Biochemist: The target is a cyclic nucleotide-binding domain-containing protein from Pseudazoarcus pumilus: MLQPLIEFLCTHSPYSSVPPTQIAFLAKRLQSRYYARGQPVAADGGLCIVRRGRIALSASDATTLEAGATLLGPCQGIAATDTLCLELDADGFDALGRQAPDLARALADAGLPRSRPQQPD

The starting nanobody is: QVQLVESGGGLVQPGGSLRLSCAASGFTSNYGIMGWFRQDPGKEREFVAALTWRGVPLAYADSVKGRFTISRDNAKNTLYLQMNNPKPEDTAVYYCARSSVLFGGNLKRGADYWGQGTQVTVSS

The two are predicted to dock like this:
Amino acid sequence: MLQPLIEFLCTHSPYSSVPPTQIAFLAKRLQSRYYARGQPVAADGGLCIVRRGRIALSASDATTLEAGATLLGPCQGIAATDTLCLELDADGFDALGRQAPDLARALADAGLPRSRPQQPD
Amino acid sequence: QVQLVESGGGLVQPGGSLRLSCAASGFTSNYGIMGWFRQDPGKEREFVAALTWRGVPLAYADSVKGRFTISRDNAKNTLYLQMNNPKPEDTAVYYCARSSVLFGGNLKRGADYWGQGTQVTVSS
């Protein structure tokens, strides 16, 4: 089942800009996890991707993690619908810089703020 | 309330060292990526280094690998950039930045935060 997961990743930013071999590394280490609507979610690895469904996050940011979205951080909340997550554990996440350096850079680029500080003219 | 404050910039000789600090306050969660950017006047912002809430380095710019180290002190909620063997091309204003990182799908991105910047000058 690895190929459909790789194809899913390769059609979504930021993964679509990453060499396929490094996407394969990620795909091999992702674990699928199903959550029924109303079920608590507590994934404390480094990366969570919502493949289907929606999670209402518990953090004070009051954010909903929706299908196609990636969270770099702990995913804690309640499944707002029936939800399928792809989860990378801490060991897999910690290995990204060494095993998948272009993926790690793409995640860093996607995750940091886009706006530049204003400069006086 | 939410605030990032850089310090530790200044003048340094090539081959020396300098440590930048970024004190973070007012955040209610440990989500997201923190990192360092730098910028010369009139040029695009350049990524330097990033780590996650776990404190593990996520990436470095090729131009600084082996010379700079990003780290975090969880107890002090402070981000560091250790700059070893700086070169004149490292001269820039260095900015600390943080985002709560949700991307992809139809997601509203969380708020982005920047510090005021700290000047680093590497003498020739």

Structural biologist: Every structure and binding outcome here is predicted, not measured.

Biochemist: Numbering sequentially along each chain, what does the binder's Leu58Phe substitution do?

Structural biologist: Leu58, in CDR2, rests on the target's helical Ala104 and Ala108. The substitution is predicted to be very helpful, and this mutant becomes the running best. Phenylalanine keeps both contacts and adds target Phe93, Leu96 and Leu107, probably filling a hydrophobic pocket that leucine only partly occupies.

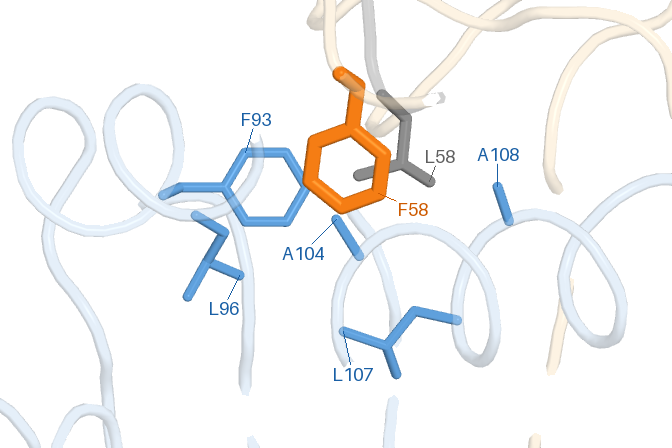
Leu58Phe, with the old side chain gray, the new one orange, and target Phe93, Leu96, Ala104, Leu107 and Ala108 blue. The close-ups each come from a single predicted structure, whose polar contacts are dashed; only those that persist from model to model count as bonds in the text.

Biochemist: What about Phe58Leu with Lys108Arg and Arg109Lys?

Structural biologist: Phe58 occupies that pocket. In CDR3, Lys108 makes a backbone hydrogen bond to target Thr63, while Arg109 grazes target Asp61 and Thr63. The combination is predicted to be very harmful. No reliable pose emerges; losing the ring is a plausible cause, though the other substitutions may contribute.

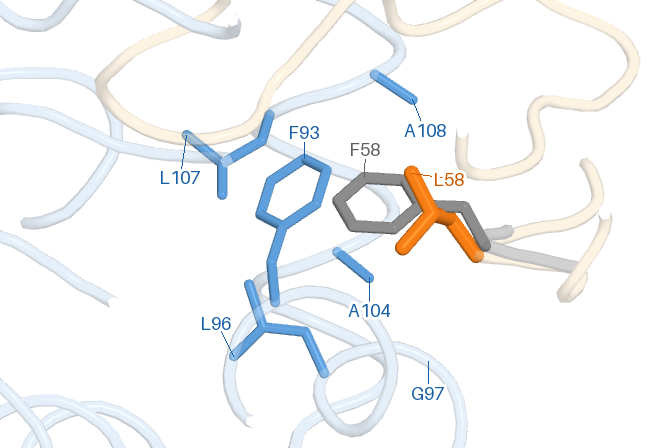
Phe58Leu laid onto the earlier pose, near target Phe93, Leu96 and Leu107.

Biochemist: And Arg54Asn alone?

Structural biologist: Arg54, in CDR2, lies against target Ala90 and forms salt bridges with target Asp91 and Asp94. Replacing it is predicted to be very harmful, leaving no dependable pose. This version of the binder may rely on those charge pairs.

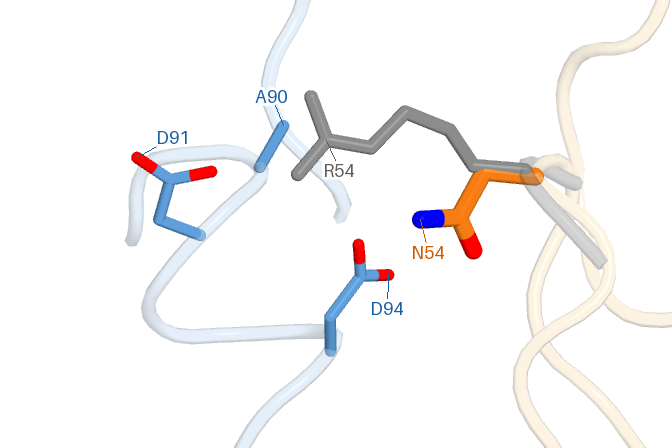
Arg54Asn superimposed on the earlier pose, beside target Ala90, Asp91 and Asp94.

Biochemist: How does Thr52Arg fare?

Structural biologist: Thr52, also in CDR2, touches target Phe93 and Asp94, hydrogen-bonding to the latter. Arginine is predicted to be very harmful here. The binder cannot be placed confidently, perhaps because so long a side chain crowds a snug site.

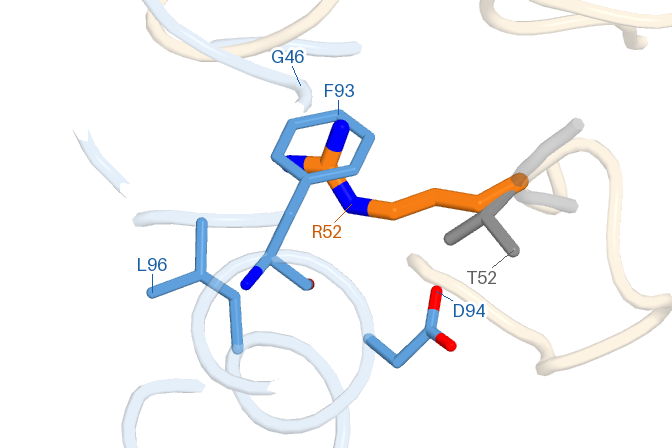
Thr52Arg laid onto the earlier pose, with target Phe93, Asp94 and Leu96.

Biochemist: What happens with Gly104Arg in CDR3?

Structural biologist: Gly104 only brushes target Glu66 and Ala69. The substitution is predicted to be harmless, with no real gain, so the running best stays. Arginine merely skims target His12 and Ser13, suggesting a peripheral position.

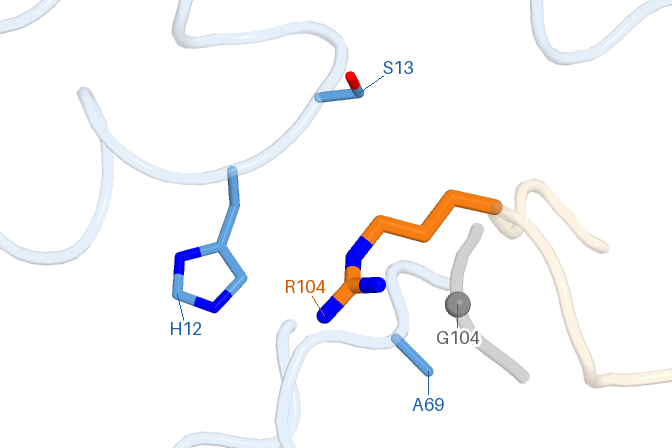
Gly104Arg with target His12, Ser13 and Ala69.

Biochemist: And Ser99Val, Phe103Tyr and Leu107Ser together in that loop?

Structural biologist: Ser99 touches target Gly111, and the binder's Leu107 has no steady partner. Phe103 nestles among target Pro14, Thr70, Leu72, Leu107, Ala110 and Gly111, pairing backbones with Thr70. This mutant is predicted to be helpful and becomes the running best. The pose shifts: Tyr103 now lies on target Leu65, Val99 still meets target Gly111, and Ser107 grazes target Arg114. The binder's Ser100 gains a backbone hydrogen bond with target Leu72. The loop may sit better overall, but no single substitution can take the credit.

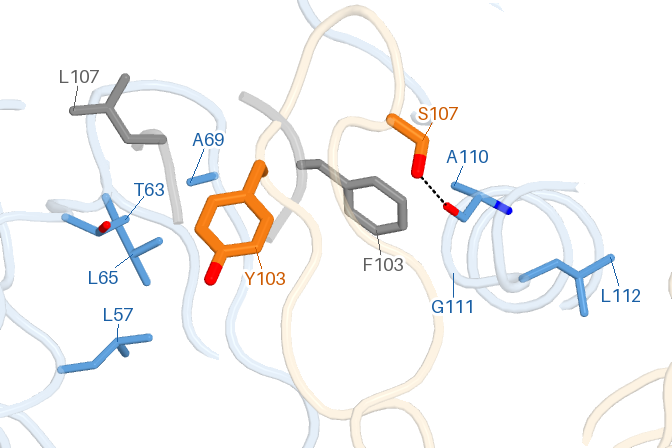
Phe103Tyr and Leu107Ser, with target residues including Thr63, Leu65 and Gly111.

Biochemist: What does Arg54Lys do?

Structural biologist: Arg54 now hydrogen-bonds to the backbone of target Ala90, besides making its two salt bridges. Lysine is predicted to be harmful. It retains only packing against target Asp94, so positive charge alone seems insufficient, and hydrogen-bond geometry may matter.

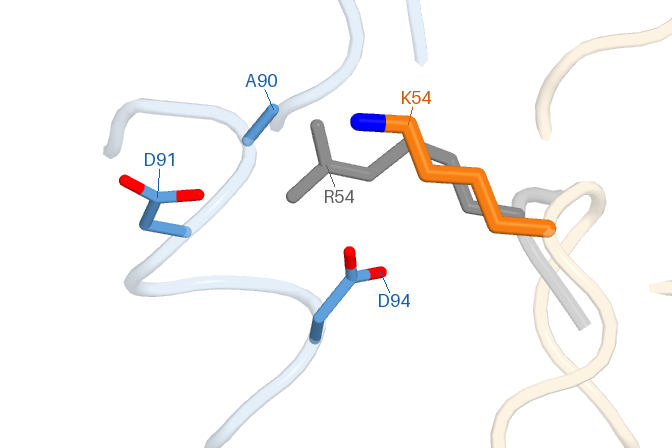
Arg54Lys beside target Ala90, Asp91 and Asp94.

Biochemist: How about Phe58Arg, Val99Tyr and Arg109Glu?

Structural biologist: Phe58 fills the hydrophobic pocket, Val99 meets target Gly111, and Arg109 brushes target Leu112 and Arg114. Together these substitutions are predicted to be very harmful. There is no trustworthy pose. Burying a charge in the pocket is probably costly, though its share cannot be separated.

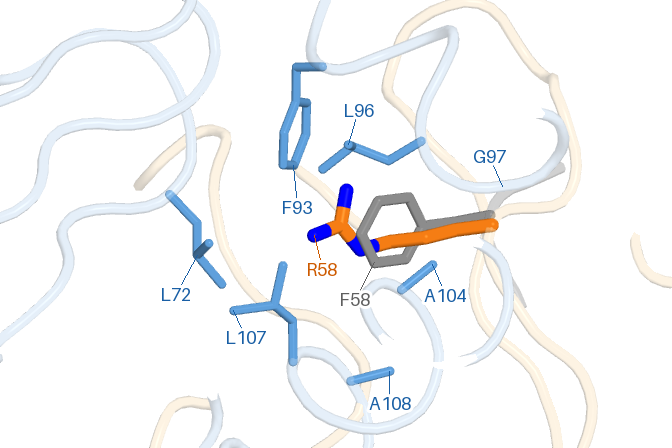
Phe58Arg overlaid on the earlier pose, among target Phe93, Leu96, Ala104 and Leu107.

Biochemist: And Phe58Gln, Gly104His and Ala111Ile?

Structural biologist: Phe58 has its usual pocket, and Gly104 skims target Gly68 and Ala69. Ala111, in CDR3, pairs backbones with target Gly111 and touches target Pro113. This set is also predicted to be very harmful. The binder shifts, leaving Gln58 without a steady contact and His104 and Ile111 with only glancing ones. Losing both pocket packing and a backbone bond likely contributes.

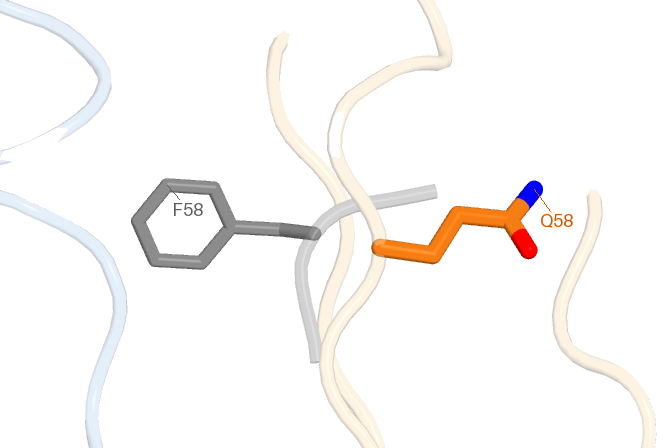
Phe58Gln, with the old binder laid onto the new pose and no target residue near enough to draw.

Biochemist: What comes of Gly35Val, Arg54Asn and Val101Phe?

Structural biologist: Gly35, in CDR1, has no steady contact; Arg54 holds target Ala90, Asp91 and Asp94; and Val101, in CDR3, touches target Leu65. The trio is predicted to be helpful, giving a new running best. Phe101 spreads across target Leu57, Thr63 and Leu65, Asn54 hydrogen-bonds to target Asp94, and Val35 grazes target Leu112. CDR1 also gains contacts along target Pro74, Cys75 and Gln76. Since Arg54Asn alone is predicted to be very harmful in the earlier binder, context seems decisive: the added packing may offset the lost salt bridges.

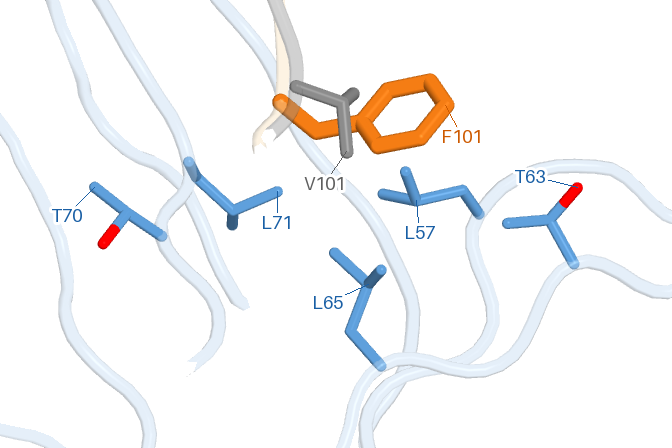
Val101Phe with target Leu57, Thr63, Leu65, Thr70 and Leu71.

Biochemist: What about Asn30Glu, Ile33Ser and Val56His?

Structural biologist: In CDR1, Asn30 touches target Cys75 and hydrogen-bonds to the backbone of target Gln76, while Ile33 rests on target Phe93 and Ala108. Val56, in CDR2, meets target Asp94. The mutant's substitutions are predicted to be very harmful, and no convincing pose results. Lost hydrophobic packing from Ile33 is one possible cause among several.

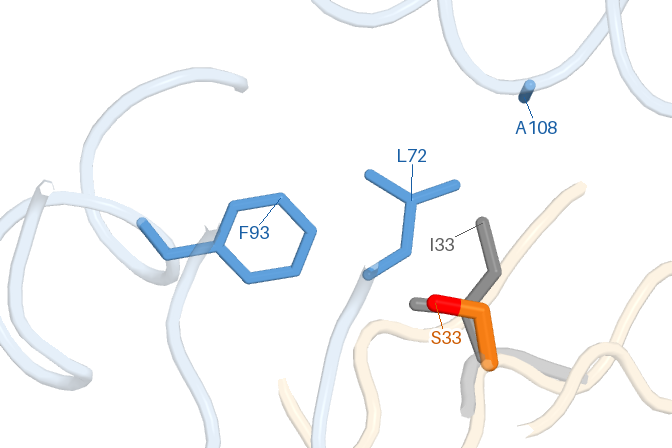
Ile33Ser placed on the earlier pose, near target Leu72, Phe93 and Ala108.

Biochemist: And Tyr31Arg?

Structural biologist: Tyr31, in CDR1, lies against target Pro74 and shares a backbone hydrogen bond with it. Arginine is predicted to be harmless, but no better, and is not kept. It only brushes that proline, while the binder's Phe101 picks up target Leu71. The tyrosine ring appears dispensable.

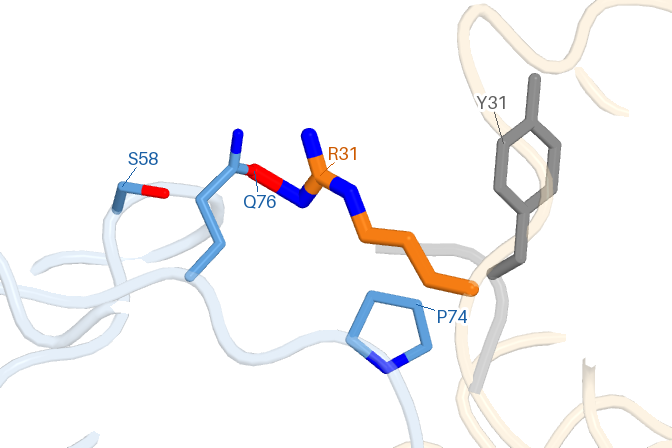
Tyr31Arg near target Ser58, Pro74 and Gln76.

Biochemist: How does Val56Leu turn out?

Structural biologist: Val56 sits against target Asp94. The substitution is predicted to be harmful. Leucine keeps that contact, but the binder's Thr52 loses its hydrogen bond and packing with the same aspartate, and Phe101 loses target Thr63. The extra length may nudge neighbours out of position.

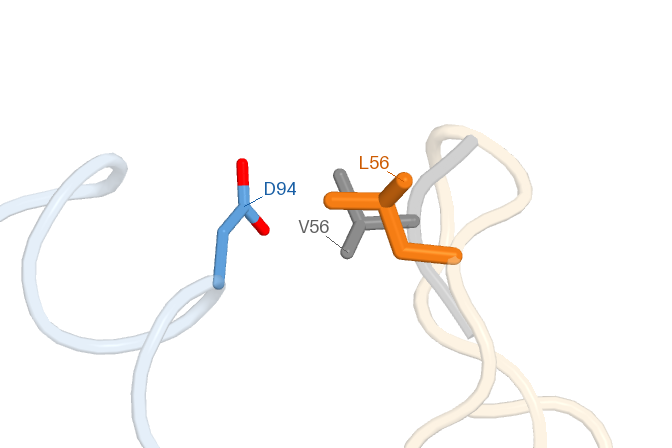
Val56Leu beside target Asp94.

Biochemist: What of Tyr31Phe, Phe58Arg and Tyr103Gln?

Structural biologist: Tyr31 contacts target Pro74, Phe58 fills the pocket, and Tyr103 covers target Thr63 and Leu65. Changing all three is predicted to be very harmful. Phe31 hardly reaches the proline and Arg58 has no stable partner, although Gln103 keeps target Leu65 and bonds to the backbone of target Thr64. The vacated pocket is a likely cause, alongside lost CDR1 contacts.

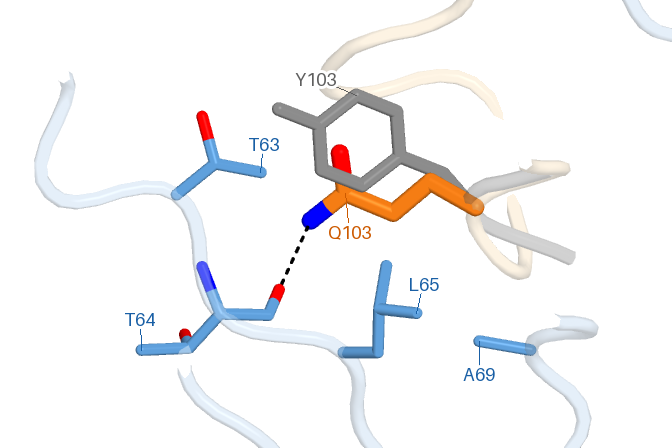
Tyr103Gln with target Thr63, Thr64, Leu65 and Ala69.

Biochemist: And Tyr31Ser, Gly32Ser and Tyr103Pro?

Structural biologist: Tyr31 and Gly32 both make backbone hydrogen bonds with target Pro74, and Tyr103 covers target Thr63 and Leu65. This combination is predicted to be harmful. The serines only skim target Gly73 and Pro74, and Pro103 just brushes target Ala69. Both loops seem to loosen, perhaps partly because replacing glycine and adding proline restrict their backbones.

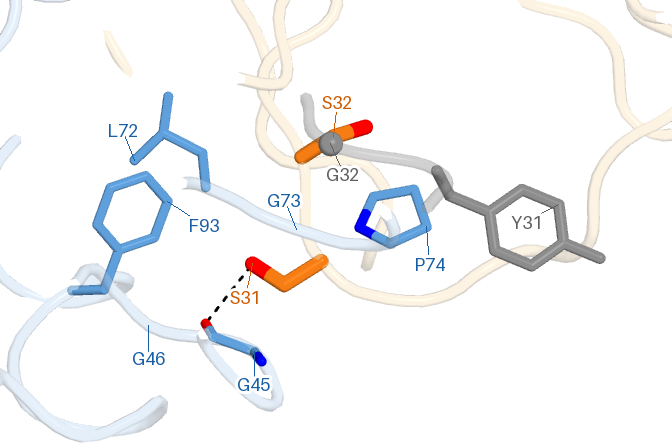
Gly32Ser and Tyr31Ser near target Leu72, Gly73 and Pro74.

Biochemist: What does Tyr103Phe do alone?

Structural biologist: Tyr103 has those same two partners, target Thr63 and Leu65. Removing its hydroxyl is predicted to be harmless, an even trade that leaves the running best unchanged. Phenylalanine keeps both contacts, so the ring probably does the work.

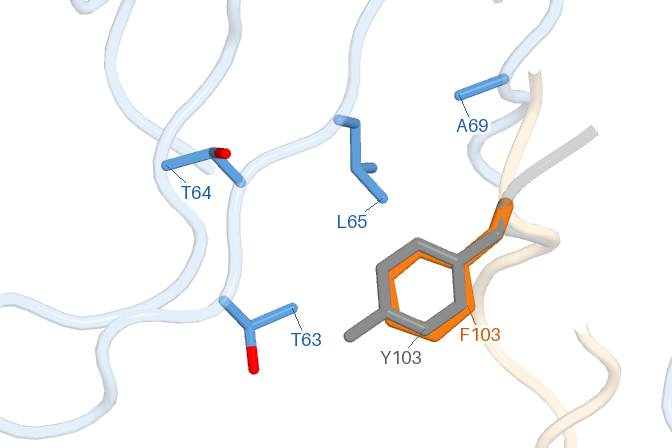
Tyr103Phe beside target Thr63, Thr64, Leu65 and Ala69.

Biochemist: And Tyr103Phe with Thr52Asn and Phe58Leu?

Structural biologist: Tyr103 sits as before, Thr52 contacts target Phe93 and Asp94, and Phe58 touches target Phe93, Leu96, Ala104 and Leu107. The set is predicted to be very harmful. Phe103 keeps its contacts and Asn52 still hydrogen-bonds to target Asp94, but Leu58 misses target Leu96 and Leu107, and CDR1 loses contacts too. As Tyr103Phe alone changes little, suspicion falls on the CDR2 pair, especially the underfilled pocket.

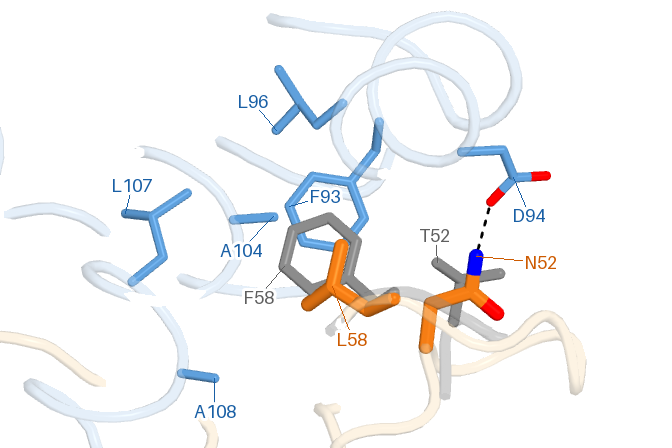
Phe58Leu and Thr52Asn with target Phe93, Asp94, Leu96 and Leu107.

Biochemist: Which design is best overall?

Structural biologist: The one carrying Gly35Val, Arg54Asn, Leu58Phe, Ser99Val, Val101Phe, Phe103Tyr and Leu107Ser. Together they are predicted to be very helpful relative to the start, with a confidently modelled interface.

Its sequence is: QVQLVESGGGLVQPGGSLRLSCAASGFTSNYGIMVWFRQDPGKEREFVAALTWNGVPFAYADSVKGRFTISRDNAKNTLYLQMNNPKPEDTAVYYCARVSFLYGGNSKRGADYWGQGTQVTVSS

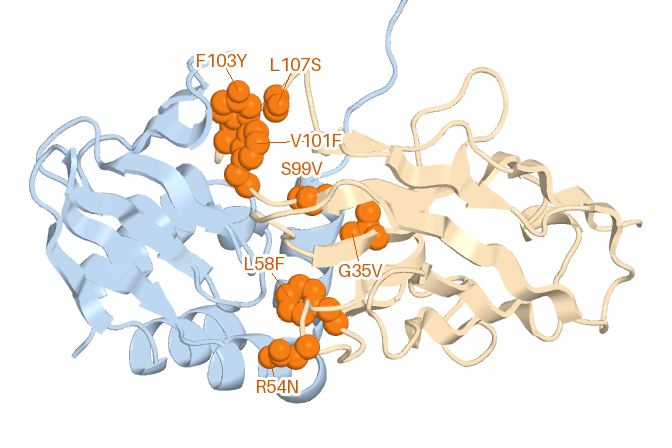
The whole final complex, with the target pale blue, the binder pale orange, and side chains differing from the start as orange spheres.

Biochemist: So what does this target want from a binder?

Structural biologist: Most clearly, the predictions favor phenylalanine at binder position 58, in the pocket formed by target Phe93, Leu96, Ala104 and Leu107. Around target Asp94 they favor compact Thr52 and Val56, plus a hydrogen-bond donor at 54: arginine, or asparagine when accompanied by Val35 and Phe101.

In CDR3, they favor aromatic rings at 101 and 103 over target Thr63 and Leu65, with hydrophobic Leu102 occupying much of the site Phe103 holds at the start. Backbone hydrogen bonds tie that loop to target Thr70, Leu72 and Gly111, and CDR1 to target Pro74. Binder positions 31 and 104 appear to tolerate arginine.

The predictions argue against arginine at 52, lysine at 54 and leucine at 56. They also disfavor a smaller side chain at 58 and, judging only from combined substitutions, a polar or charged one there.